Exploring a nanobody interface with ribosomal protein L30e

The target is the archaeal 50S ribosomal protein L30e: MSESKSKMTLLNQNLRVLVKTGKIVMGEKNVLRNLRTGQVKLLILAGNMPAAKKAEVLHQVSLQNRKVEVFSYPGSSIDLGNQAGRPHMVSAIAVEQAGDSKILDVVKEFS

The starting nanobody, numbered sequentially along its chain: QVQLQESGGGLVQAGGSLRLSCAASGRTSGIVTMGWFRQAPGKEREFVAAILLSIGLPNYADSVKGRFTISRDNAKNTVYLQMNSLKPEDTAVYYCAAYALLSASSAYRYWGQGTQVTVSS

Computed backbone of the complex, before any changes:
């Protein structure tokens, strides 16, 4: 198994644990609202998010009065939705608490 | 890897105007937003204004809205802060900052050295 496949497997395993045990918000609109009022530590964006939309999201993150880490998930919104256990596409996930997952560490080491 | 150089600070009477400039050099392609923060003596650094470089979308702190205007010149990798109707309360060191996403990390990663603005009554 290649290193990149091992990293992807670890990432997806932690995403599933995050969804089961963590405190998260899903969906672009919900995530943006949660940034203003919540305690978001990590924002996960689908890899196929258009560049213009991604720049607008990052701009909104930059206006927050606290540090928010941002990770571009290397799969599509369909892939991210599947890992989140949803029957629909998921373009963004905001993480307030990692729960039992190591997602905060995994995304920092993913490259 | 990115350097920010502020200019345009100084001493001005209340009601007057100043224009700050911030030029970015180095690896600027990852910068999404540039902005201005300020810090008065004995106070915490506060947000002033930011601009989304791609489309020129500005945002302002309530305390400066209607008096300050942020703009950009992407060809020069420079942003400007036009400060009108200055008040003594605007006295502070003004810092330029650039927000970038690098790998899985994002932040106002790059900061200038600051430029002093002093507004006398």
């Amino acid at each position: 198994m290649s290193e990149s496949k091992s990293k992807m497997t670890l990432l997806n395993q932690n995403l599933r644990v995050l969804v089961k045990t963590g405190k998260i918000v899903m969906g672009e609109k919900n995530v943006l609202r949660n940034l203003r009022t919540g305690q978001v530590k990590l924002l996960i964006l689908a890899g196929n998010m258009p560049a213009a939309k991604k720049a607008e999201v990052l701009h909104q993150v930059s206006l927050q009065n606290r540090k928010v880490e941002v990770f571009s998930y290397p799969g599509s919104s369909i892939d991210l939705g599947n890992q989140a256990g949803r029957p629909h596409m998921v373009s963004a996930i905001a993480v307030e608490q990692a729960g039992d997952s190591k997602i905060l560490d995994v995304v920092k080491e993913f490259s | 890897q990115v350097q920010l150089q502020e200019s345009g600070g100084g001493l001005v009477q209340a009601g007057g105007s100043l224009r700050l400039s911030c030029a970015a050099s180095g690896r600027t392609s990852g910068i999404v937003t540039m902005g201005w923060f300020r810090q008065a003596p004995g106070k915490e650094r506060e947000f002033v204004a930011a601009i989304l470089l791609s489309i020129g979308l500005p945002n302002y702190a309530d305390s400066v809205k209607g008096r300050f205007t942020i703009s950009r010149d992407n060809a020069k990798n420079t942003v400007y802060l036009q400060m009108n109707s200055l008040k003594p309360e605007d006295t502070a060191v003004y810092y330029c900052a650039a927000y970038a996403l690098l790998s899985a990390s994002s932040a106002y990663r790059y900061w200038g050295q600051g430029t002093q603005v002093t507004v006398s009554s």

Every structure and outcome here comes from computational prediction, with nothing measured at the bench.

Round 1 takes the starting design as the reference and makes two replacements, I to G at position 51 and S to R at position 105. The binder's I51 grazes target H59, and its S105 grazes E69 and V70. Is this variant predicted to bind more strongly?

Prediction: No, far more weakly. No reliable pose emerges. Glycine may loosen CDR2, or arginine may fit poorly, but the two effects cannot be separated.

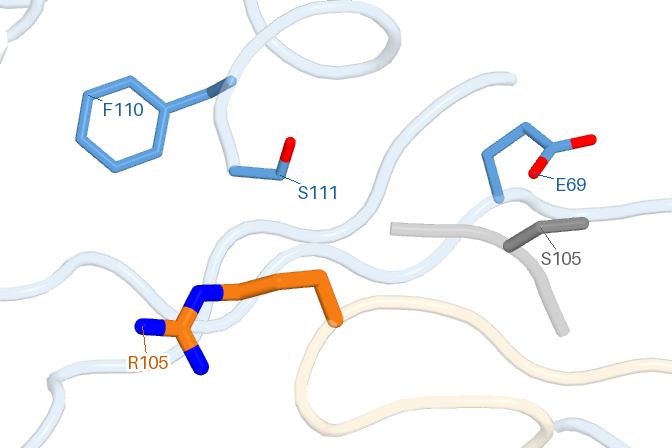
S to R at position 105, overlaid on the reference pose near target E69, F110 and S111, with the old side chain gray, the new orange and the target blue. Only one of the repeated predictions is pictured each time, with dashes for its possible hydrogen bonds; the discussion ignores those that don't recur across predictions.

Round 2 tries L to F at position 52 and L to M at position 101. L52, in CDR2, rests against the target's helical A55, E56 and H59; L101, in CDR3, meets L58 and V70. Would this help or hurt the modelled interaction?

Prediction: Hurt. F52 keeps the same partners, while M101 loses V70. That lost hydrophobic contact may matter, as may the ring's bulk.

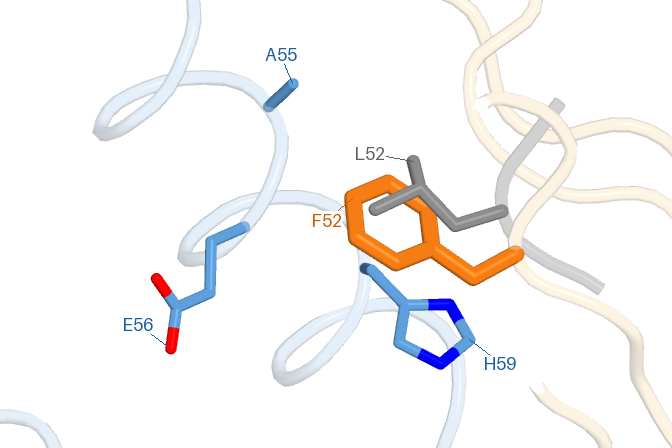
L to F at position 52, with target A55, E56 and H59.

Round 3 changes V to A at position 32 and L to F at position 101. Both original residues touch target L58, with V32 also reaching A55 and L101 reaching V70. True or false: the model favors this variant over the reference.

Prediction: False; binding is about the same. Both new residues keep those partners. The pose shifts, adding hydrogen bonds to target N65 and S72 but shedding contacts with V61 and S62, so gains and losses may cancel.

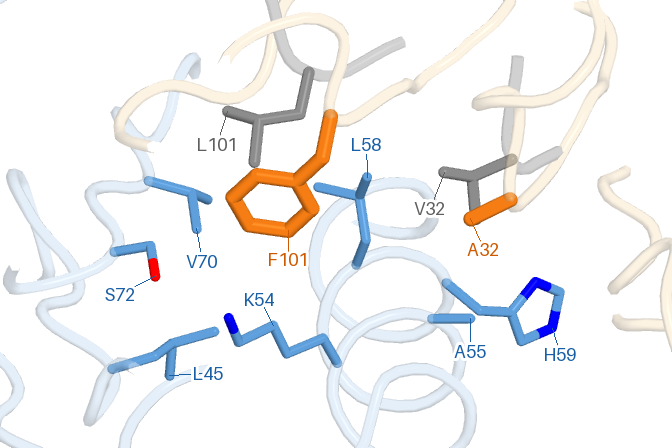
V to A at position 32 and L to F at position 101, with target A55, L58 and V70.

Round 4, still on the starting design, changes A to P at position 104 and Y to K at position 108. A104 only brushes the target, including its strand residues V70 and F71, while Y108 leans on target S62. Is this a predicted gain in affinity?

Prediction: Yes, affinity improves, and this becomes the reference. In a shifted pose, P104 makes a backbone hydrogen bond to target K54, and K108 has no lasting partner. The binder's R45 now bonds to N65, and its R109 to the backbone of S62 and Q64. Proline may stiffen CDR3 helpfully, though either replacement could drive the shift.

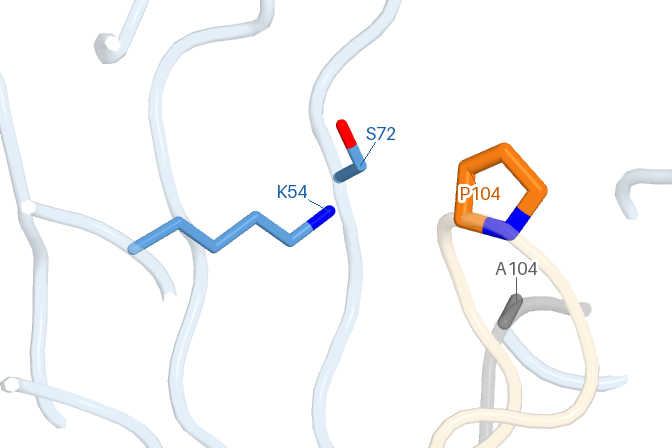
A to P at position 104, with the old binder overlaid on the new pose, near target K54 and S72.

Round 5 tries L to N at position 52 and P to S at position 104. L52 lies against target A55 and H59, and P104 holds the backbone bond to K54. Is the predicted effect a gain, a loss or neutral?

Prediction: A large loss, with no dependable pose. Asparagine removes a hydrophobic surface and serine frees the loop; either could be costly.

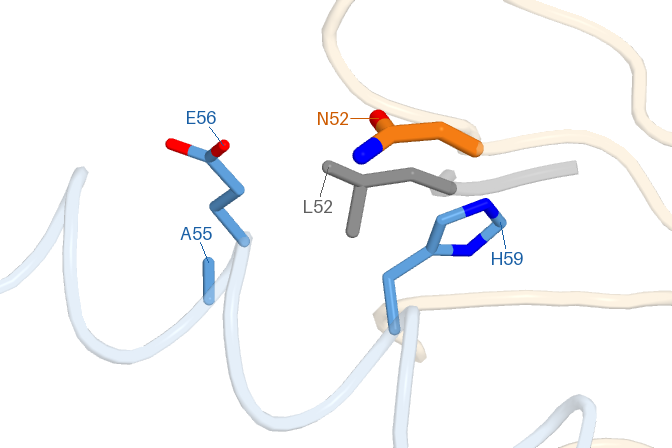
L to N at position 52, with target A55, E56 and H59.

Round 6 changes L to Y at position 52 and S to M at position 106. L52 covers target A55 and H59, while S106 skims V70. Is the variant a stronger binder in the model?

Prediction: No, much weaker. The model cannot settle on a placement. Both side chains grow, so crowding is plausible, but no contacts are available to confirm it.

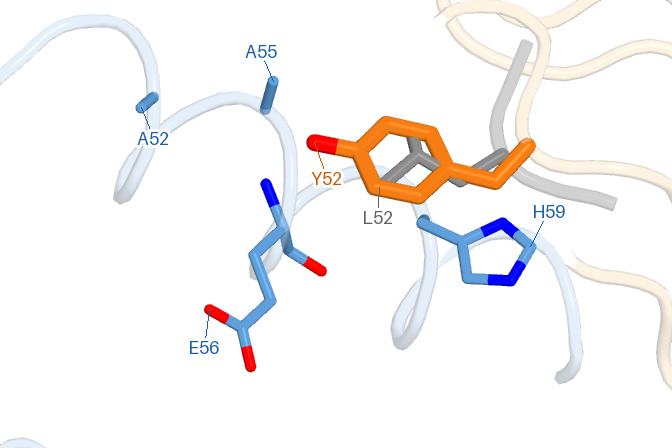
L to Y at position 52, with target A52, A55, E56 and H59.

Round 7 makes P to D at position 104 and S to V at position 105. P104 bonds to target K54, while S105 touches F71 and hydrogen-bonds to the backbone of S72. Should we expect help or harm?

Prediction: Harm. D104 keeps the backbone bond, but V105 only grazes the target strand. Losing the S72 bond, or proline's rigidity, may explain the decline.

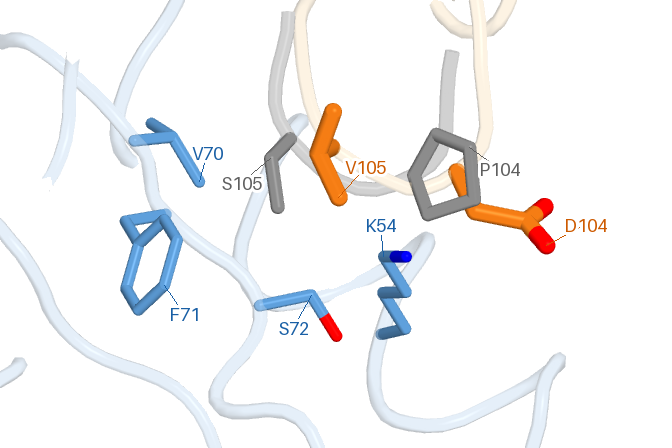
P to D at position 104 and S to V at position 105, with target K54, V70, F71 and S72.

Round 8 changes Y to I at position 99 and S to Y at position 105. Y99 sits against the target helix at L58, V61 and S62; S105 meets F71 and S72. True or false: this is predicted to favor binding.

Prediction: True, and both replacements enter the reference. I99 keeps the same partners. Y105 spreads across target F71, P74 and F110 and pairs backbone to backbone with S72, while the binder's A107 pairs likewise with V70. The bond from P104 to K54 disappears. Burying a ring on this hydrophobic patch, alongside strand-like pairing, probably outweighs that loss, though I99 may contribute.

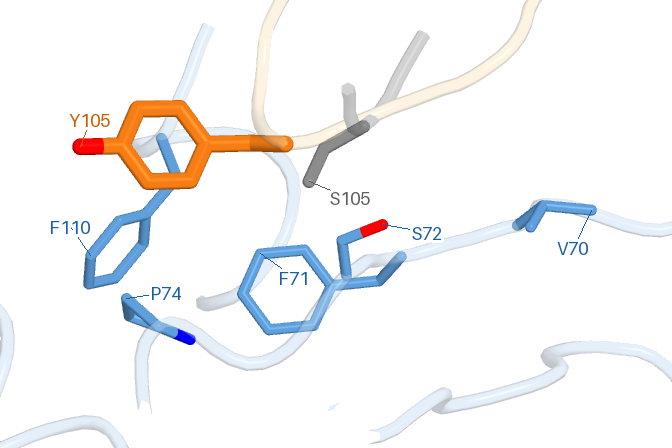
S to Y at position 105, with target V70, F71, S72, P74 and F110.

Round 9 tries A to Y at position 50 and A to D at position 107. A50 lightly touches target H59, S62 and L63; A107 nestles against L58 and V70 and bonds to the V70 backbone. Does computed affinity rise?

Prediction: No, it falls sharply, and no credible pose remains. Tyrosine may not fit beside the helix, and aspartate would put a charge against hydrophobic side chains.

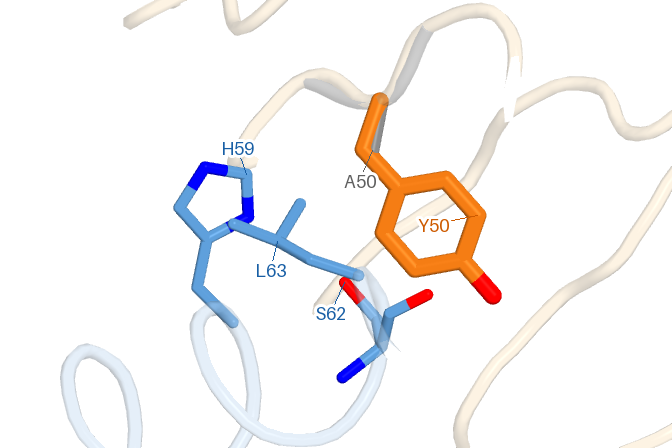
A to Y at position 50, overlaid on the reference pose near target H59, S62 and L63.

Round 10 pairs L to F at position 52 with N to D at position 59. L52 contacts target A55 and H59; the binder's N59 hydrogen-bonds to that histidine and touches L63. Gain, loss or neutral for predicted binding?

Prediction: A large loss. Both new residues keep those contacts and F52 adds target E56, but framework residues F37 and R45 lose their hold on N65. The local contacts do not explain so steep a drop.

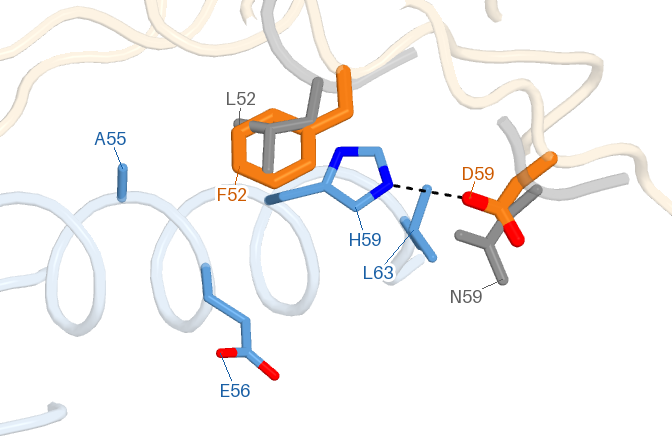
L to F at position 52 and N to D at position 59, with target A55, E56, H59 and L63.

Round 11 combines L to N at position 52 with I to T at position 99. L52 meets target A55 and H59, and I99 meets L58, V61 and S62. Is stronger binding expected?

Prediction: No, far weaker. N52 retains only H59, and T99 trades its packing for a hydrogen bond to S62. That polar bond apparently cannot repay the hydrophobic contact lost along the helix.

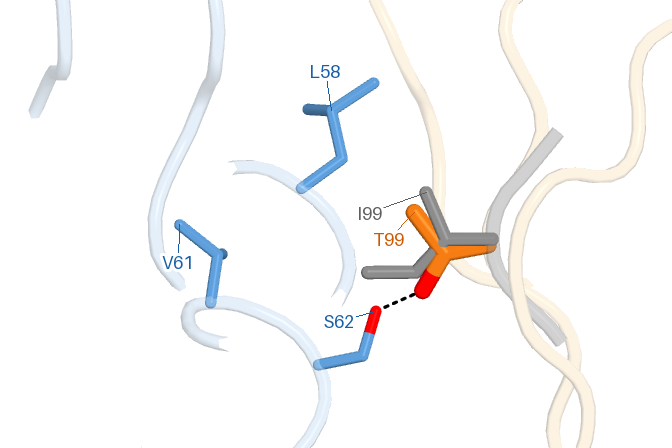
I to T at position 99, with target L58, V61 and S62.

Round 12 tests L to K at position 52 and I to V at position 99, the residues facing target A55 and H59, and L58, V61 and S62, respectively. Would this help or hurt in the model?

Prediction: Hurt, badly. No trustworthy pose is found. Lysine brings charge to a site leucine covered, and the shorter valine may leave a gap.

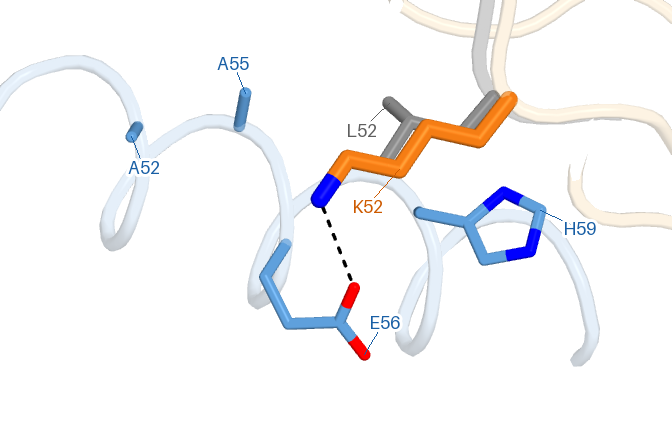
L to K at position 52, with target A52, A55, E56 and H59.

Round 13 changes L to K at position 57 and P to T at position 58, both in CDR2. L57 just reaches target H59, and P58 has no regular partner. True or false: the prediction favors this pair.

Prediction: True, and the variant becomes the reference. K57 lies along target E56 and H59 and forms a salt bridge with E56. The charge pairing is a plausible reason, although T58, still without a partner, could alter the loop's shape.

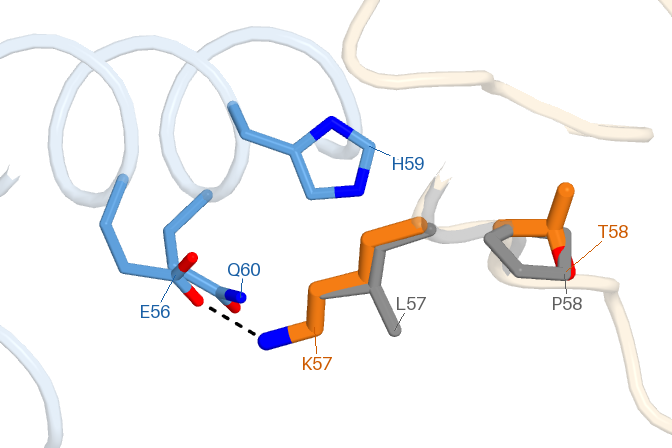
L to K at position 57 and P to T at position 58, with target E56, H59 and Q60.

Round 14 makes I to T at position 55 and A to W at position 107. I55 has no persistent target contact, while A107 sits against target L58 and V70. Is affinity predicted to improve?

Prediction: No, it drops steeply. T55 stays unengaged. W107 reaches additional target residues, V61, K67 and V68, and bonds to the V68 backbone, but the backbone pairing with V70 is gone, as are contacts elsewhere with S62, Q64 and N65. The ring may wedge the partners apart.

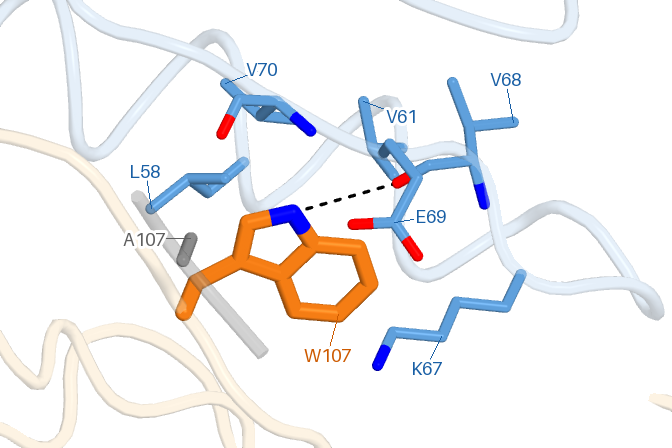
A to W at position 107, with target L58, V61, K67, V68 and V70.

Round 15 tries K to T at position 57 and Y to S at position 105. K57 pairs with target E56, and Y105 covers F71, P74 and F110. How should we label the modelled effect: gain, loss or neutral?

Prediction: Loss, and a large one. T57 has no salt bridge and hardly reaches H59. S105 keeps the backbone bond to S72 but leaves the hydrophobic patch bare. Either loss could matter.

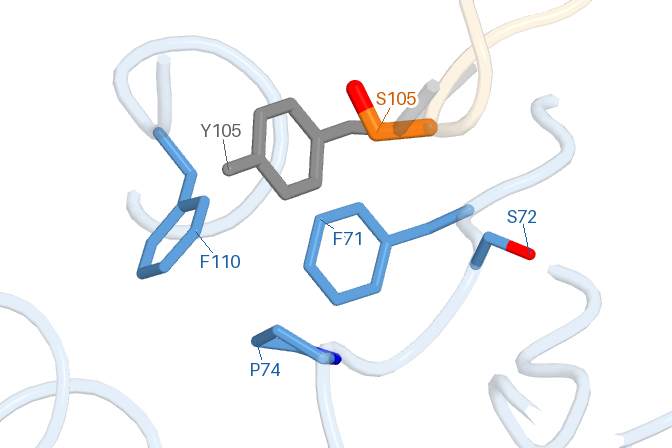
Y to S at position 105, with target F71, S72, P74 and F110.

Round 16 changes L to I at position 52 and Y to I at position 105. L52 touches target A55 and H59; Y105 touches F71, P74 and F110. Is this a stronger predicted binder?

Prediction: No, far weaker. I52 keeps its partners, but I105 misses target P74, and the binder's T33 loses its bond to H59. Shape seems to matter beyond hydrophobicity, at one position or both.

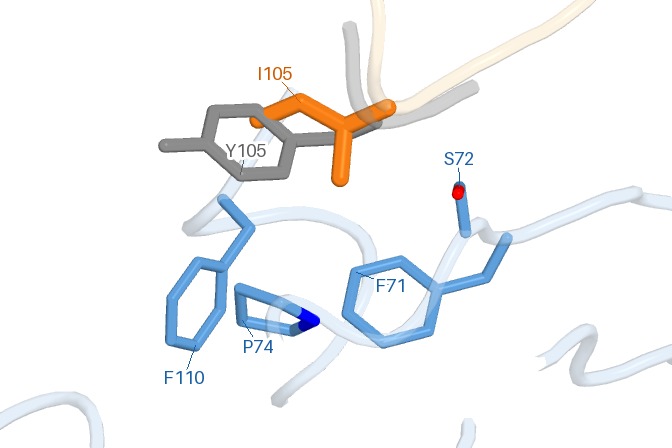
Y to I at position 105, with target F71, S72, P74 and F110.

Round 17 tries T to S at position 33 and K to T at position 57. T33, in CDR1, hydrogen-bonds to target H59 and touches S62; K57 bridges to E56. Would this help or hurt computed binding?

Prediction: Neither, really, so the reference stays. S33 bonds to both H59 and S62, while T57 gives up the salt bridge. Either the bridge is dispensable or serine compensates, which points toward the missing tyrosine as the main cost in round 15.

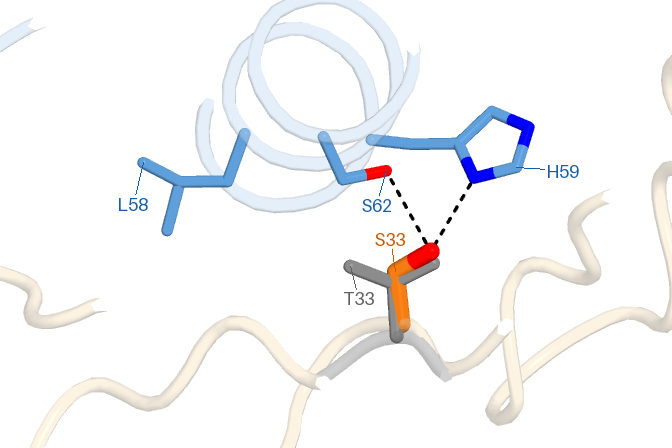
T to S at position 33, with target L58, H59 and S62.

Round 18 changes T to V at position 33 and L to I at position 101. T33 bonds to target H59, and L101 rests on K54 and L58. True or false: these replacements favor modelled binding.

Prediction: False; binding is essentially unaffected. V33 loses the hydrogen bond but still touches H59 and S62, and I101 keeps both partners. Close contact seems sufficient here.

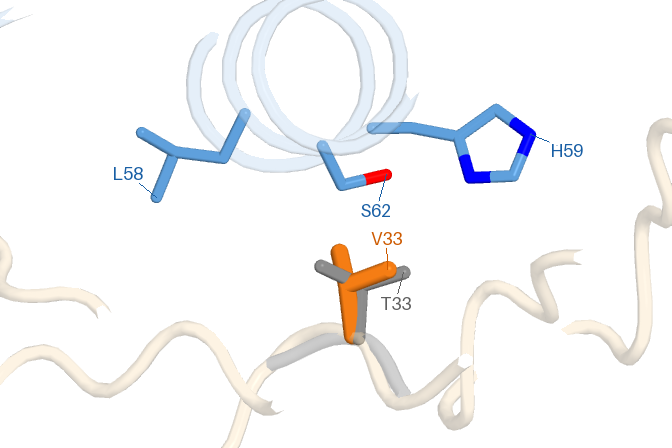
T to V at position 33, with target L58, H59 and S62.

The best design comes from round 13, carries the replacements of rounds 4, 8 and 13, and is predicted to bind far better than the start: QVQLQESGGGLVQAGGSLRLSCAASGRTSGIVTMGWFRQAPGKEREFVAAILLSIGKTNYADSVKGRFTISRDNAKNTVYLQMNSLKPEDTAVYYCAAIALLSPYSAKRYWGQGTQVTVSS

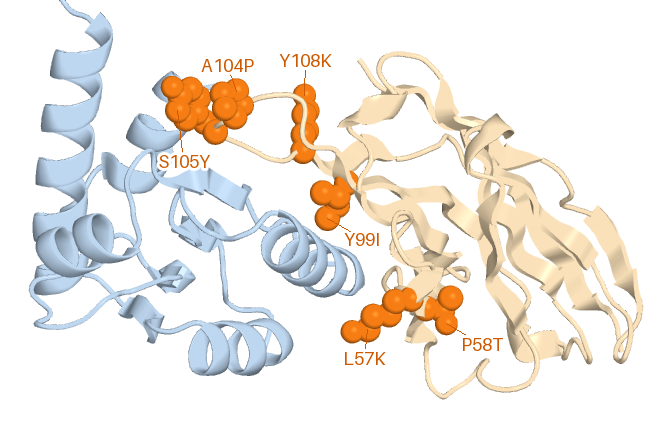
The final complex, with the target pale blue, the binder pale orange and the changed side chains as orange spheres.

What does this target want? Since every round changes two residues, the lessons are inferences. The predictions favor hydrophobic cover of the target helix, with the binder's L52 against A55 and H59, I99 against L58, V61 and S62, and a nonpolar residue such as leucine or isoleucine at position 101. Beside the target strand, they favor the aromatic Y105 over F71, P74 and F110, a small A107, and backbone pairing with S72 and V70, with P104 retained in the loop.

Around this core, the binder's N59 bonds to target H59, and F37, R45 and R109 hold the Q64 and N65 loop. Lysine at position 57 suits target E56 but may be optional, and position 33 tolerates threonine, serine or valine. The predictions argue against replacing L52, since every variant doing so fares worse, and against smaller side chains at 99 or 105 than isoleucine and tyrosine respectively, bulk at 50, and bulk or charge at 107.